Changing a nanobody against an Appr-1-p processing enzyme family protein

The target is an Appr-1-p processing enzyme family protein from Coprothermobacter, possibly a single domain of it.

Target sequence: MKVFLFKGDLTTLDVDAVVNAANGIGPMGGGVAYAIKKVGGHEIEQEAIKRCQEEGPFKPGQVYVTTGGSRWKYVIHAVTMMYPAEPADYDSAGEALAKAIKKAVDLGVTSVAVPALGMGVGGLEPRALAQVYANVFKRLKDEPLNIVVSAFDKTFLMELISALD

Starting nanobody, numbered sequentially along the chain: QVQLQESGGGLVEAGGSLRLSCLGSGLFSDLYWMGWFRQAPGKEREFVASIFKEEGYTNYADSVKGRFTISRDNAKNTVYLQMSSLKPEDTAVYYCAGEEDGEGPVWGQGTQVTVSS

All structures and outcomes here come from computation, and none has been measured.

Trial 1 combines Y32M and E103D. Predicted effect on affinity: essentially none. In CDR1, Tyr32 has no stable contact and methionine only grazes the target's Glu45. In CDR3, either acid at 103 just brushes target Gly29. The starting design remains the parent.

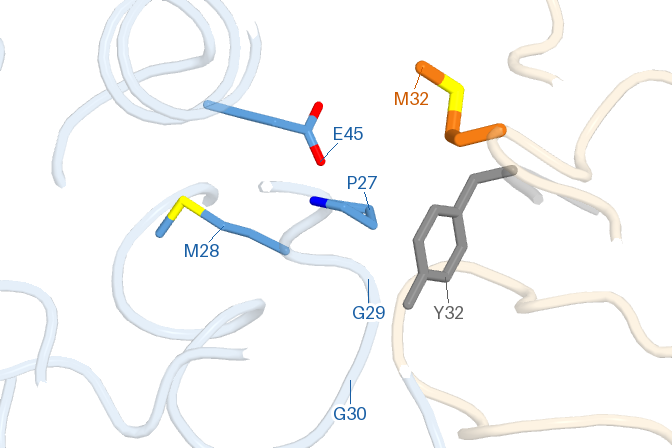
Y32M near target Pro27, Gly29 and Glu45, with the old side chain gray, the new one orange and the target blue. Each close-up shows one of several predicted models, with close polar atoms joined by dashes; a bond that most other predictions lack is treated as absent in the text.

In trial 2, the binder with S50H and Y57M is expected to bind less avidly than the parent. In CDR2, Ser50 lies lightly against target Ile25, while Tyr57 packs against target Ile49 and Gln53. The variant has no reliable pose, so crowding at 50 and loss of the ring at 57 are only possibilities.

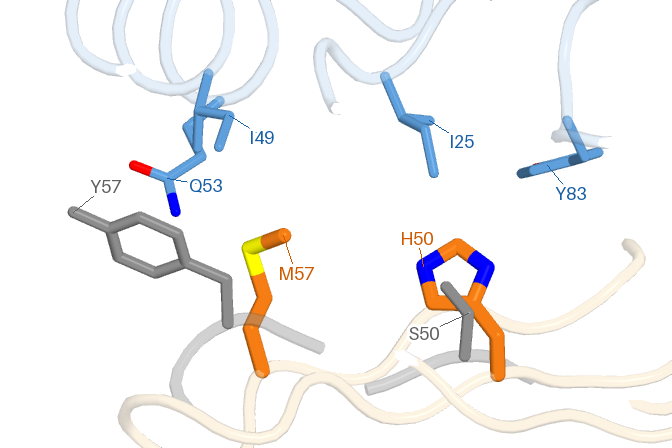
Y57M and S50H with target Ile25, Ile49, Gln53 and Tyr83.

In trial 3, the modelled effect of G102R on binding is detrimental. Gly102 makes a backbone-to-backbone hydrogen bond with target Gly29, and with arginine the binder cannot be placed confidently. So close an approach may leave no room for a side chain.

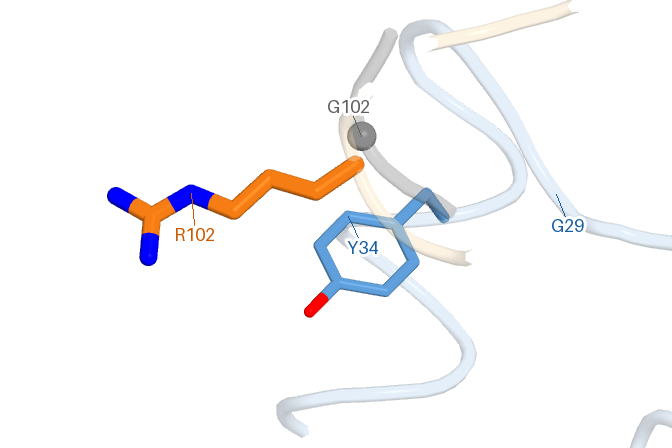
G102R beside target Gly29 and Tyr34.

Trial 4 pairs F52L with E100V. Computed effect on affinity: negligible. Leucine retains Phe52's packing on target Pro27 and Ile49 but loses Ile25, suggesting that the ring is dispensable. Position 100 skims target Gly29 either way. The parent stays.

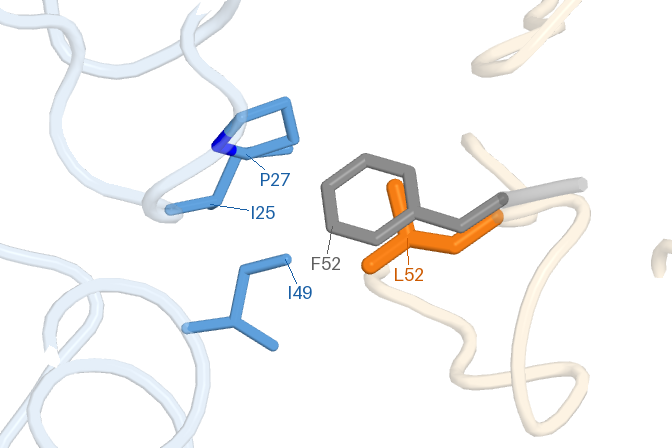
F52L against target Ile25, Pro27 and Ile49.

In trial 5, the binder with F52V and D101Y is predicted to bind more avidly, and it becomes the parent. Asp101 packs on target Tyr34 and forms a salt bridge with Lys37. Tyrosine lies against both, adds target Met28, Gly29 and Glu45, and hydrogen-bonds to Lys37 and Glu45. Val52 keeps only target Pro27, while binder Trp33, Tyr57 and Asn59 pick up target Ala85, Ile25 and Tyr83, respectively. The tyrosine's broad coverage is a plausible explanation, though neither change is tested alone.

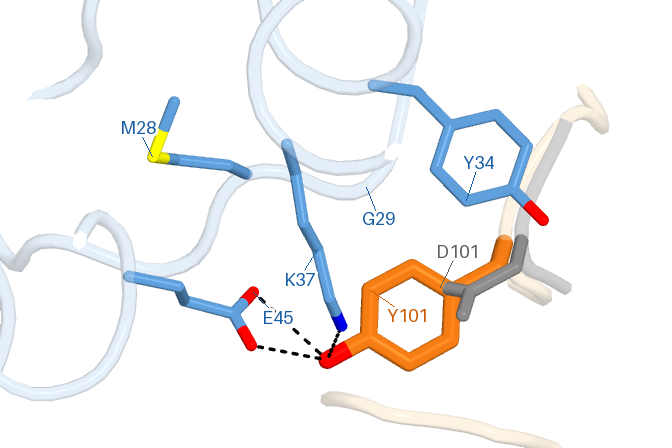
D101Y among target Met28, Gly29, Tyr34, Lys37 and Glu45.

In trial 6, the predicted effect of E55G and N59Y on binding is strongly favorable, and both carry forward. Position 55 makes no lasting contact before or after. Where Asn59 rests only on target Tyr83, tyrosine spans Ile25, Pro57 and Tyr83 and hydrogen-bonds to the backbone of Gln53, a good match for a nonpolar patch with a polar edge. Binder Tyr57 loses Ile25, Val52 reaches target Ile49, and Glu54 hydrogen-bonds to target His42, although near the like-charged Glu45.

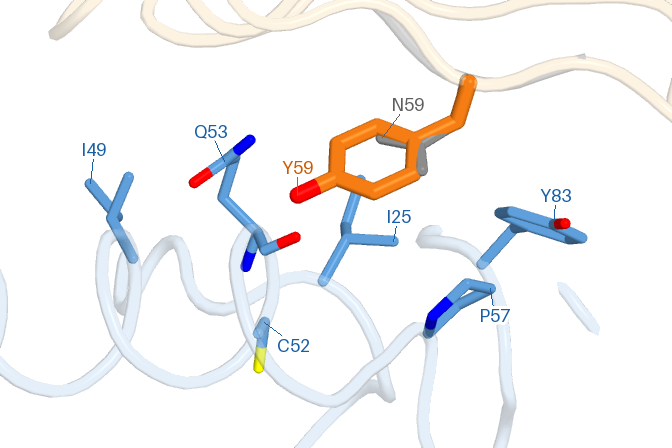
N59Y with target Ile25, Gln53, Pro57 and Tyr83.

Trial 7 makes D30S and Y59N. Expected effect on affinity: strongly detrimental. Position 30 stays off the interface. Asn59 holds only target Ile25, giving up Pro57, Tyr83 and the backbone hydrogen bond, and binder Glu54 leaves target Ile49. The reversion at 59 is the likelier cause.

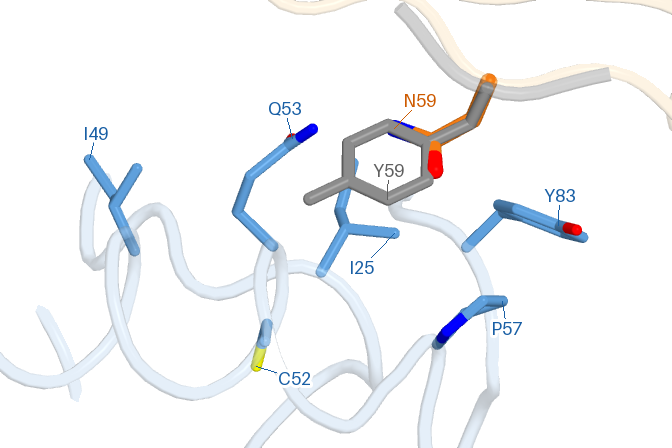
Y59N with target Ile25, Gln53, Pro57 and Tyr83.

In trial 8, the binder with Y59S is predicted to bind far less avidly than the parent. Serine scarcely reaches target Ile25 and Tyr83, and the hydrogen bond is gone. Binder Trp33 and Glu54 also lose target Ala85 and Ile49, respectively. This single change shows that Tyr59 matters: a hydroxyl apparently needs the ring to carry it across the patch.

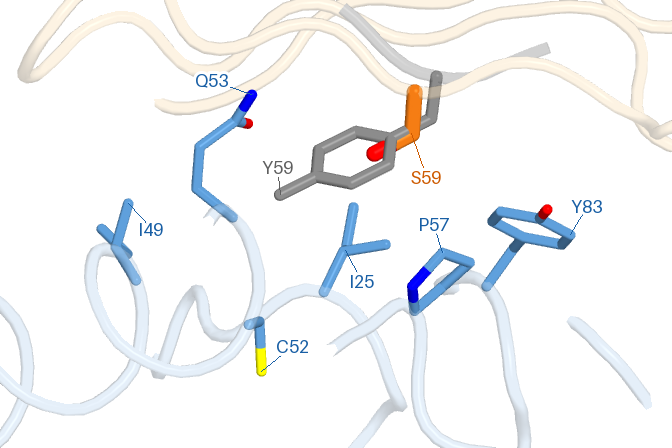
Y59S with target Ile25, Gln53, Pro57 and Tyr83.

In trial 9, the computed effect of Y57A and Y101W on binding is severely detrimental. Ala57 keeps target Gln53 but loses Ile49. Trp101 retains only target Tyr34, without the tyrosine's hydrogen bonds, so a larger ring does not mean more contact. Either loss could account for the result.

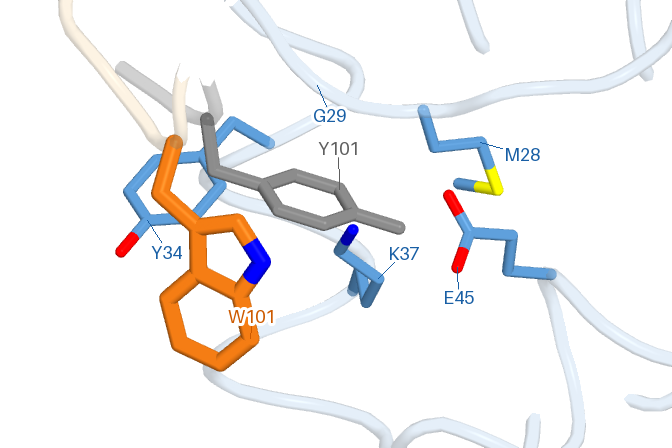
Y101W with target Met28, Gly29, Tyr34, Lys37 and Glu45.

Trial 10 brings M34V and E103G. Predicted effect on affinity: beneficial, making this the new parent. Neither position touches the target consistently, before or after, so contacts do not explain the gain. An indirect effect on loop shape is conceivable.

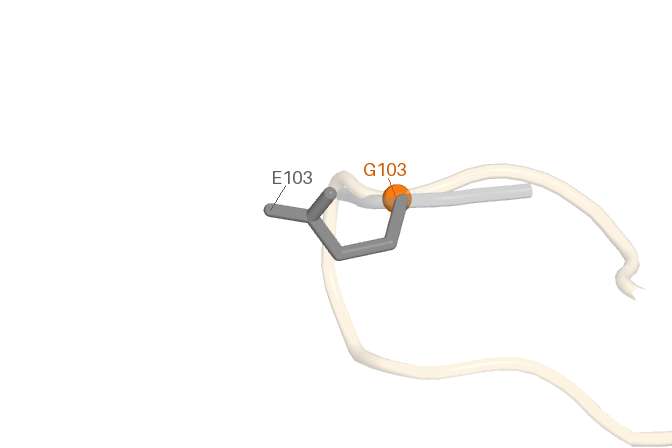
E103G, with no target residue near enough to draw.

In trial 11, the binder with Y57N and G102D is expected to bind much less avidly than the parent. No dependable pose emerges. The changes remove the ring lying on target Ile49 and Gln53 and the glycine paired with target Gly29, and each loss has already featured in a setback.

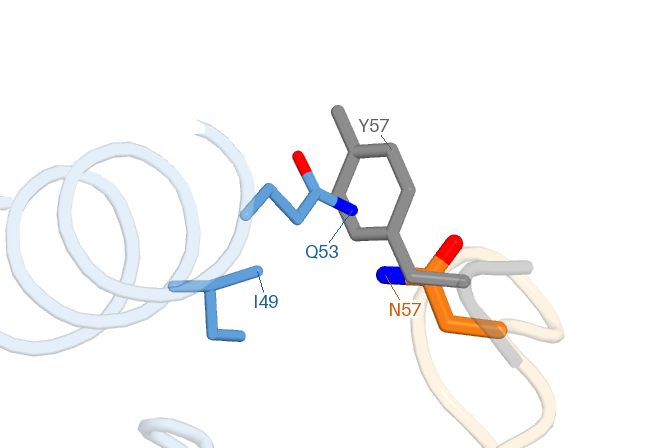
Y57N beside target Ile49 and Gln53.

In trial 12, the modelled effect of Y32F and P105K on binding is strongly detrimental. Tyr32 by now packs on target Pro27 and Gly29, and phenylalanine does likewise. Lys105, like proline, rests on target Ala85, which binder Phe37 also reaches. These contacts leave the drop unexplained, though losing proline's rigidity could unsettle CDR3.

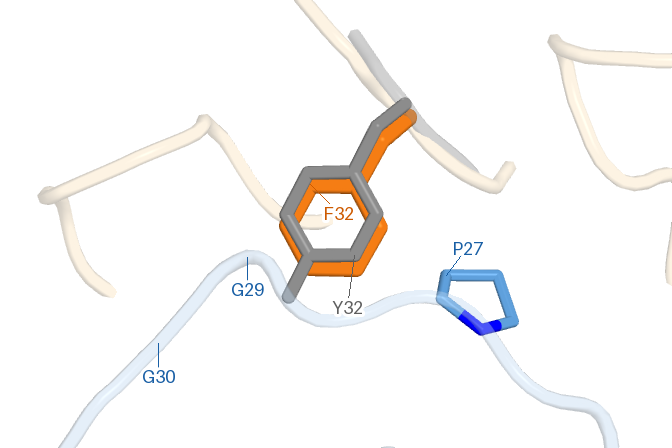
Y32F against target Pro27, Gly29 and Gly30.

Trial 13 joins Y32S and Y59I. Computed effect on affinity: detrimental. Ser32 only brushes target Pro27 and Gly29, which binder Trp33 and Glu99, respectively, now contact. Ile59 keeps just target Ile25 and has no hydroxyl for the Gln53 backbone, suggesting that hydrophobicity alone cannot replace tyrosine.

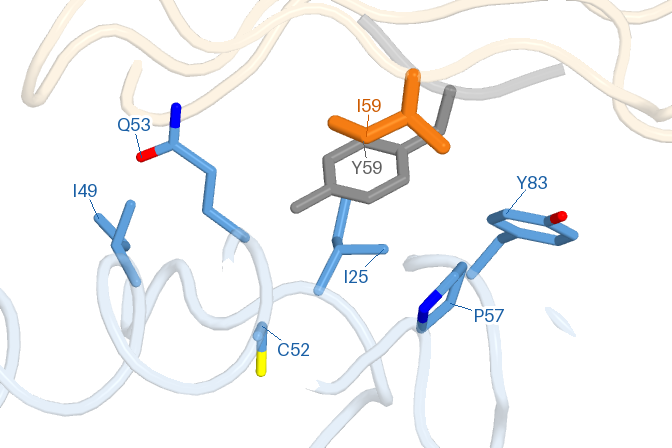
Y59I with target Ile25, Gln53, Pro57 and Tyr83.

In trial 14, the binder with Y32R is predicted to bind more avidly and takes over as the parent. Arginine trades the tyrosine's packing for glancing contact with target Pro27, Gly29 and Glu45. Binder Trp33 gains Pro27, Glu99 gains Gly29, and Glu54 hydrogen-bonds to target Gln46, while Tyr101 loses its hydrogen bond to target Lys37. A positive charge near Glu45 may help, although no salt bridge forms.

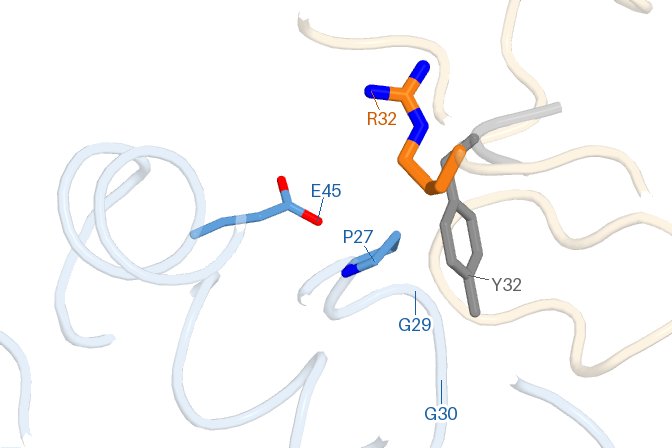
Y32R near target Pro27, Gly29, Gly30 and Glu45.

In trial 15, the predicted effect of W33Y and S50L on binding is sharply detrimental. Trp33 covers target Pro27, Pro84 and Ala85, whereas tyrosine reaches only Pro84. Leu50 adds packing on target Ile25 and Pro84, yet binder Tyr59 loses its hydrogen bond and Tyr101 loses its packing on target Met28 and Glu45. The smaller ring, the added bulk or both may shift the binder's seating.

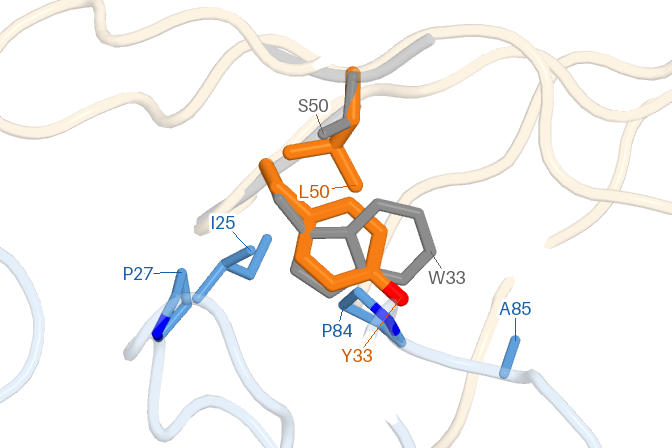
W33Y and S50L with target Ile25, Pro27, Pro84 and Ala85.

Trial 16 combines E99L and Y101D. Expected effect on affinity: little or none, and the parent stays. Leu99 extends the contact with target Gly29 to Pro27 and Pro84. Asp101 gives up the tyrosine's wide coverage, keeps target Tyr34 and forms a salt bridge with Lys37, but sits near the like-charged Glu45. Binder Arg32 now pairs with Glu45, while approaching the positive Lys37. Gains and losses may cancel.

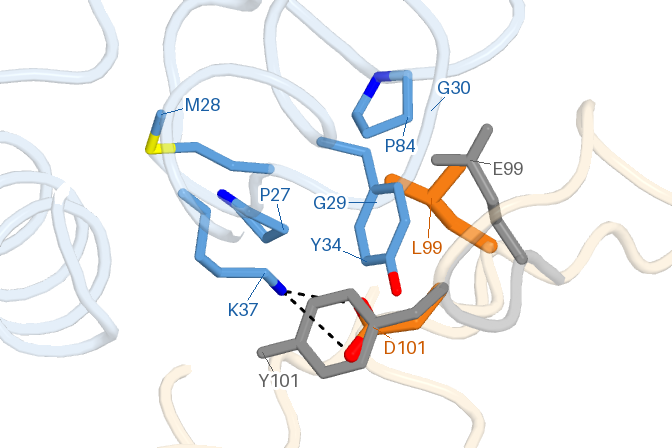
Y101D and E99L with target Pro27, Gly29, Tyr34, Lys37 and Pro84.

In trial 17, the binder with Y59N and Y101D is predicted to bind less avidly than the parent. Asp101 and Arg32 form the same salt bridges as in the previous trial, but Asn59 holds only target Tyr83. Binder Glu54 loses its hydrogen bonds to target His42 and Gln46, and Tyr57 swaps target Ile49 for Ile25. The loss of Tyr59 is again the probable cause, though Leu99 is also absent.

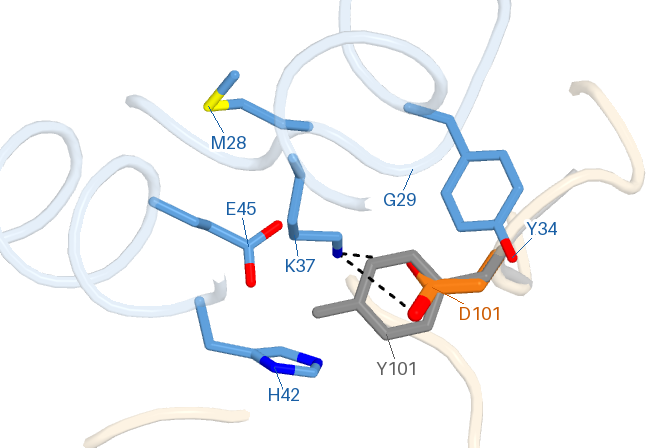
Y101D with target Tyr34, Lys37, His42 and Glu45.

In trial 18, the computed effect of E54H and Y57N on binding is heavily detrimental. In the parent, Glu54 hydrogen-bonds to target His42 and Gln46, and both it and Tyr57 pack on target Ile49. Histidine would remove the like charge near target Glu45, but the variant has no trustworthy pose, and the two changes cannot be separated.

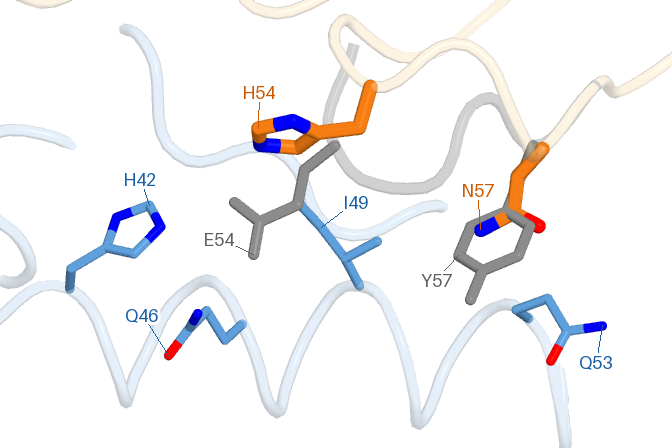
E54H and Y57N laid onto the parent's pose, with target His42, Gln46, Ile49 and Gln53.

The best design is the one from trial 14, carrying Y32R, M34V, F52V, E55G, N59Y, D101Y and E103G. Its interface is modelled with confidence, and it is predicted to bind far better than the start.

Final sequence: QVQLQESGGGLVEAGGSLRLSCLGSGLFSDLRWVGWFRQAPGKEREFVASIVKEGGYTYYADSVKGRFTISRDNAKNTVYLQMSSLKPEDTAVYYCAGEEYGGGPVWGQGTQVTVSS

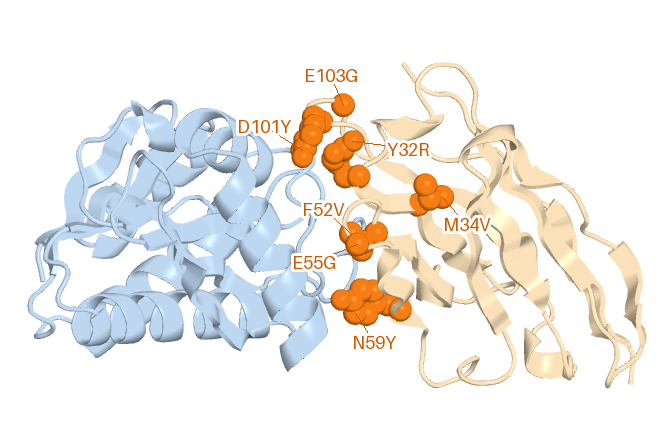
The final complex, with the target pale blue, the binder pale orange and side chains that differ from the start as orange spheres.

Most clearly, the predictions favor tyrosine at binder position 59, covering target Ile25, Pro57 and Tyr83 and bonding to the Gln53 backbone. Every variant with serine, asparagine or isoleucine in its place fares worse. They also favor glycine at 102 against target Gly29, and arginine over tyrosine at 32, near target Glu45. Tyrosine suits 101, among target Tyr34, Lys37 and Glu45, though aspartate holds level when accompanied by Leu99. A modest aliphatic side chain suffices at 52.

On evidence from paired changes only, the predictions favor keeping Trp33 across the target's prolines and Ala85, Tyr57 on target Ile49 and Gln53, Glu54 as a hydrogen-bond partner for target His42 and Gln46, and Pro105 on Ala85. Framework Phe47 and Trp107 rest on target Tyr83 and Ala85, respectively, but are untested. The changes to avoid are a side chain at 102, loss of the ring at 59 and, less certainly, loss of the ring at 57, bulk at 50 or tryptophan at 101.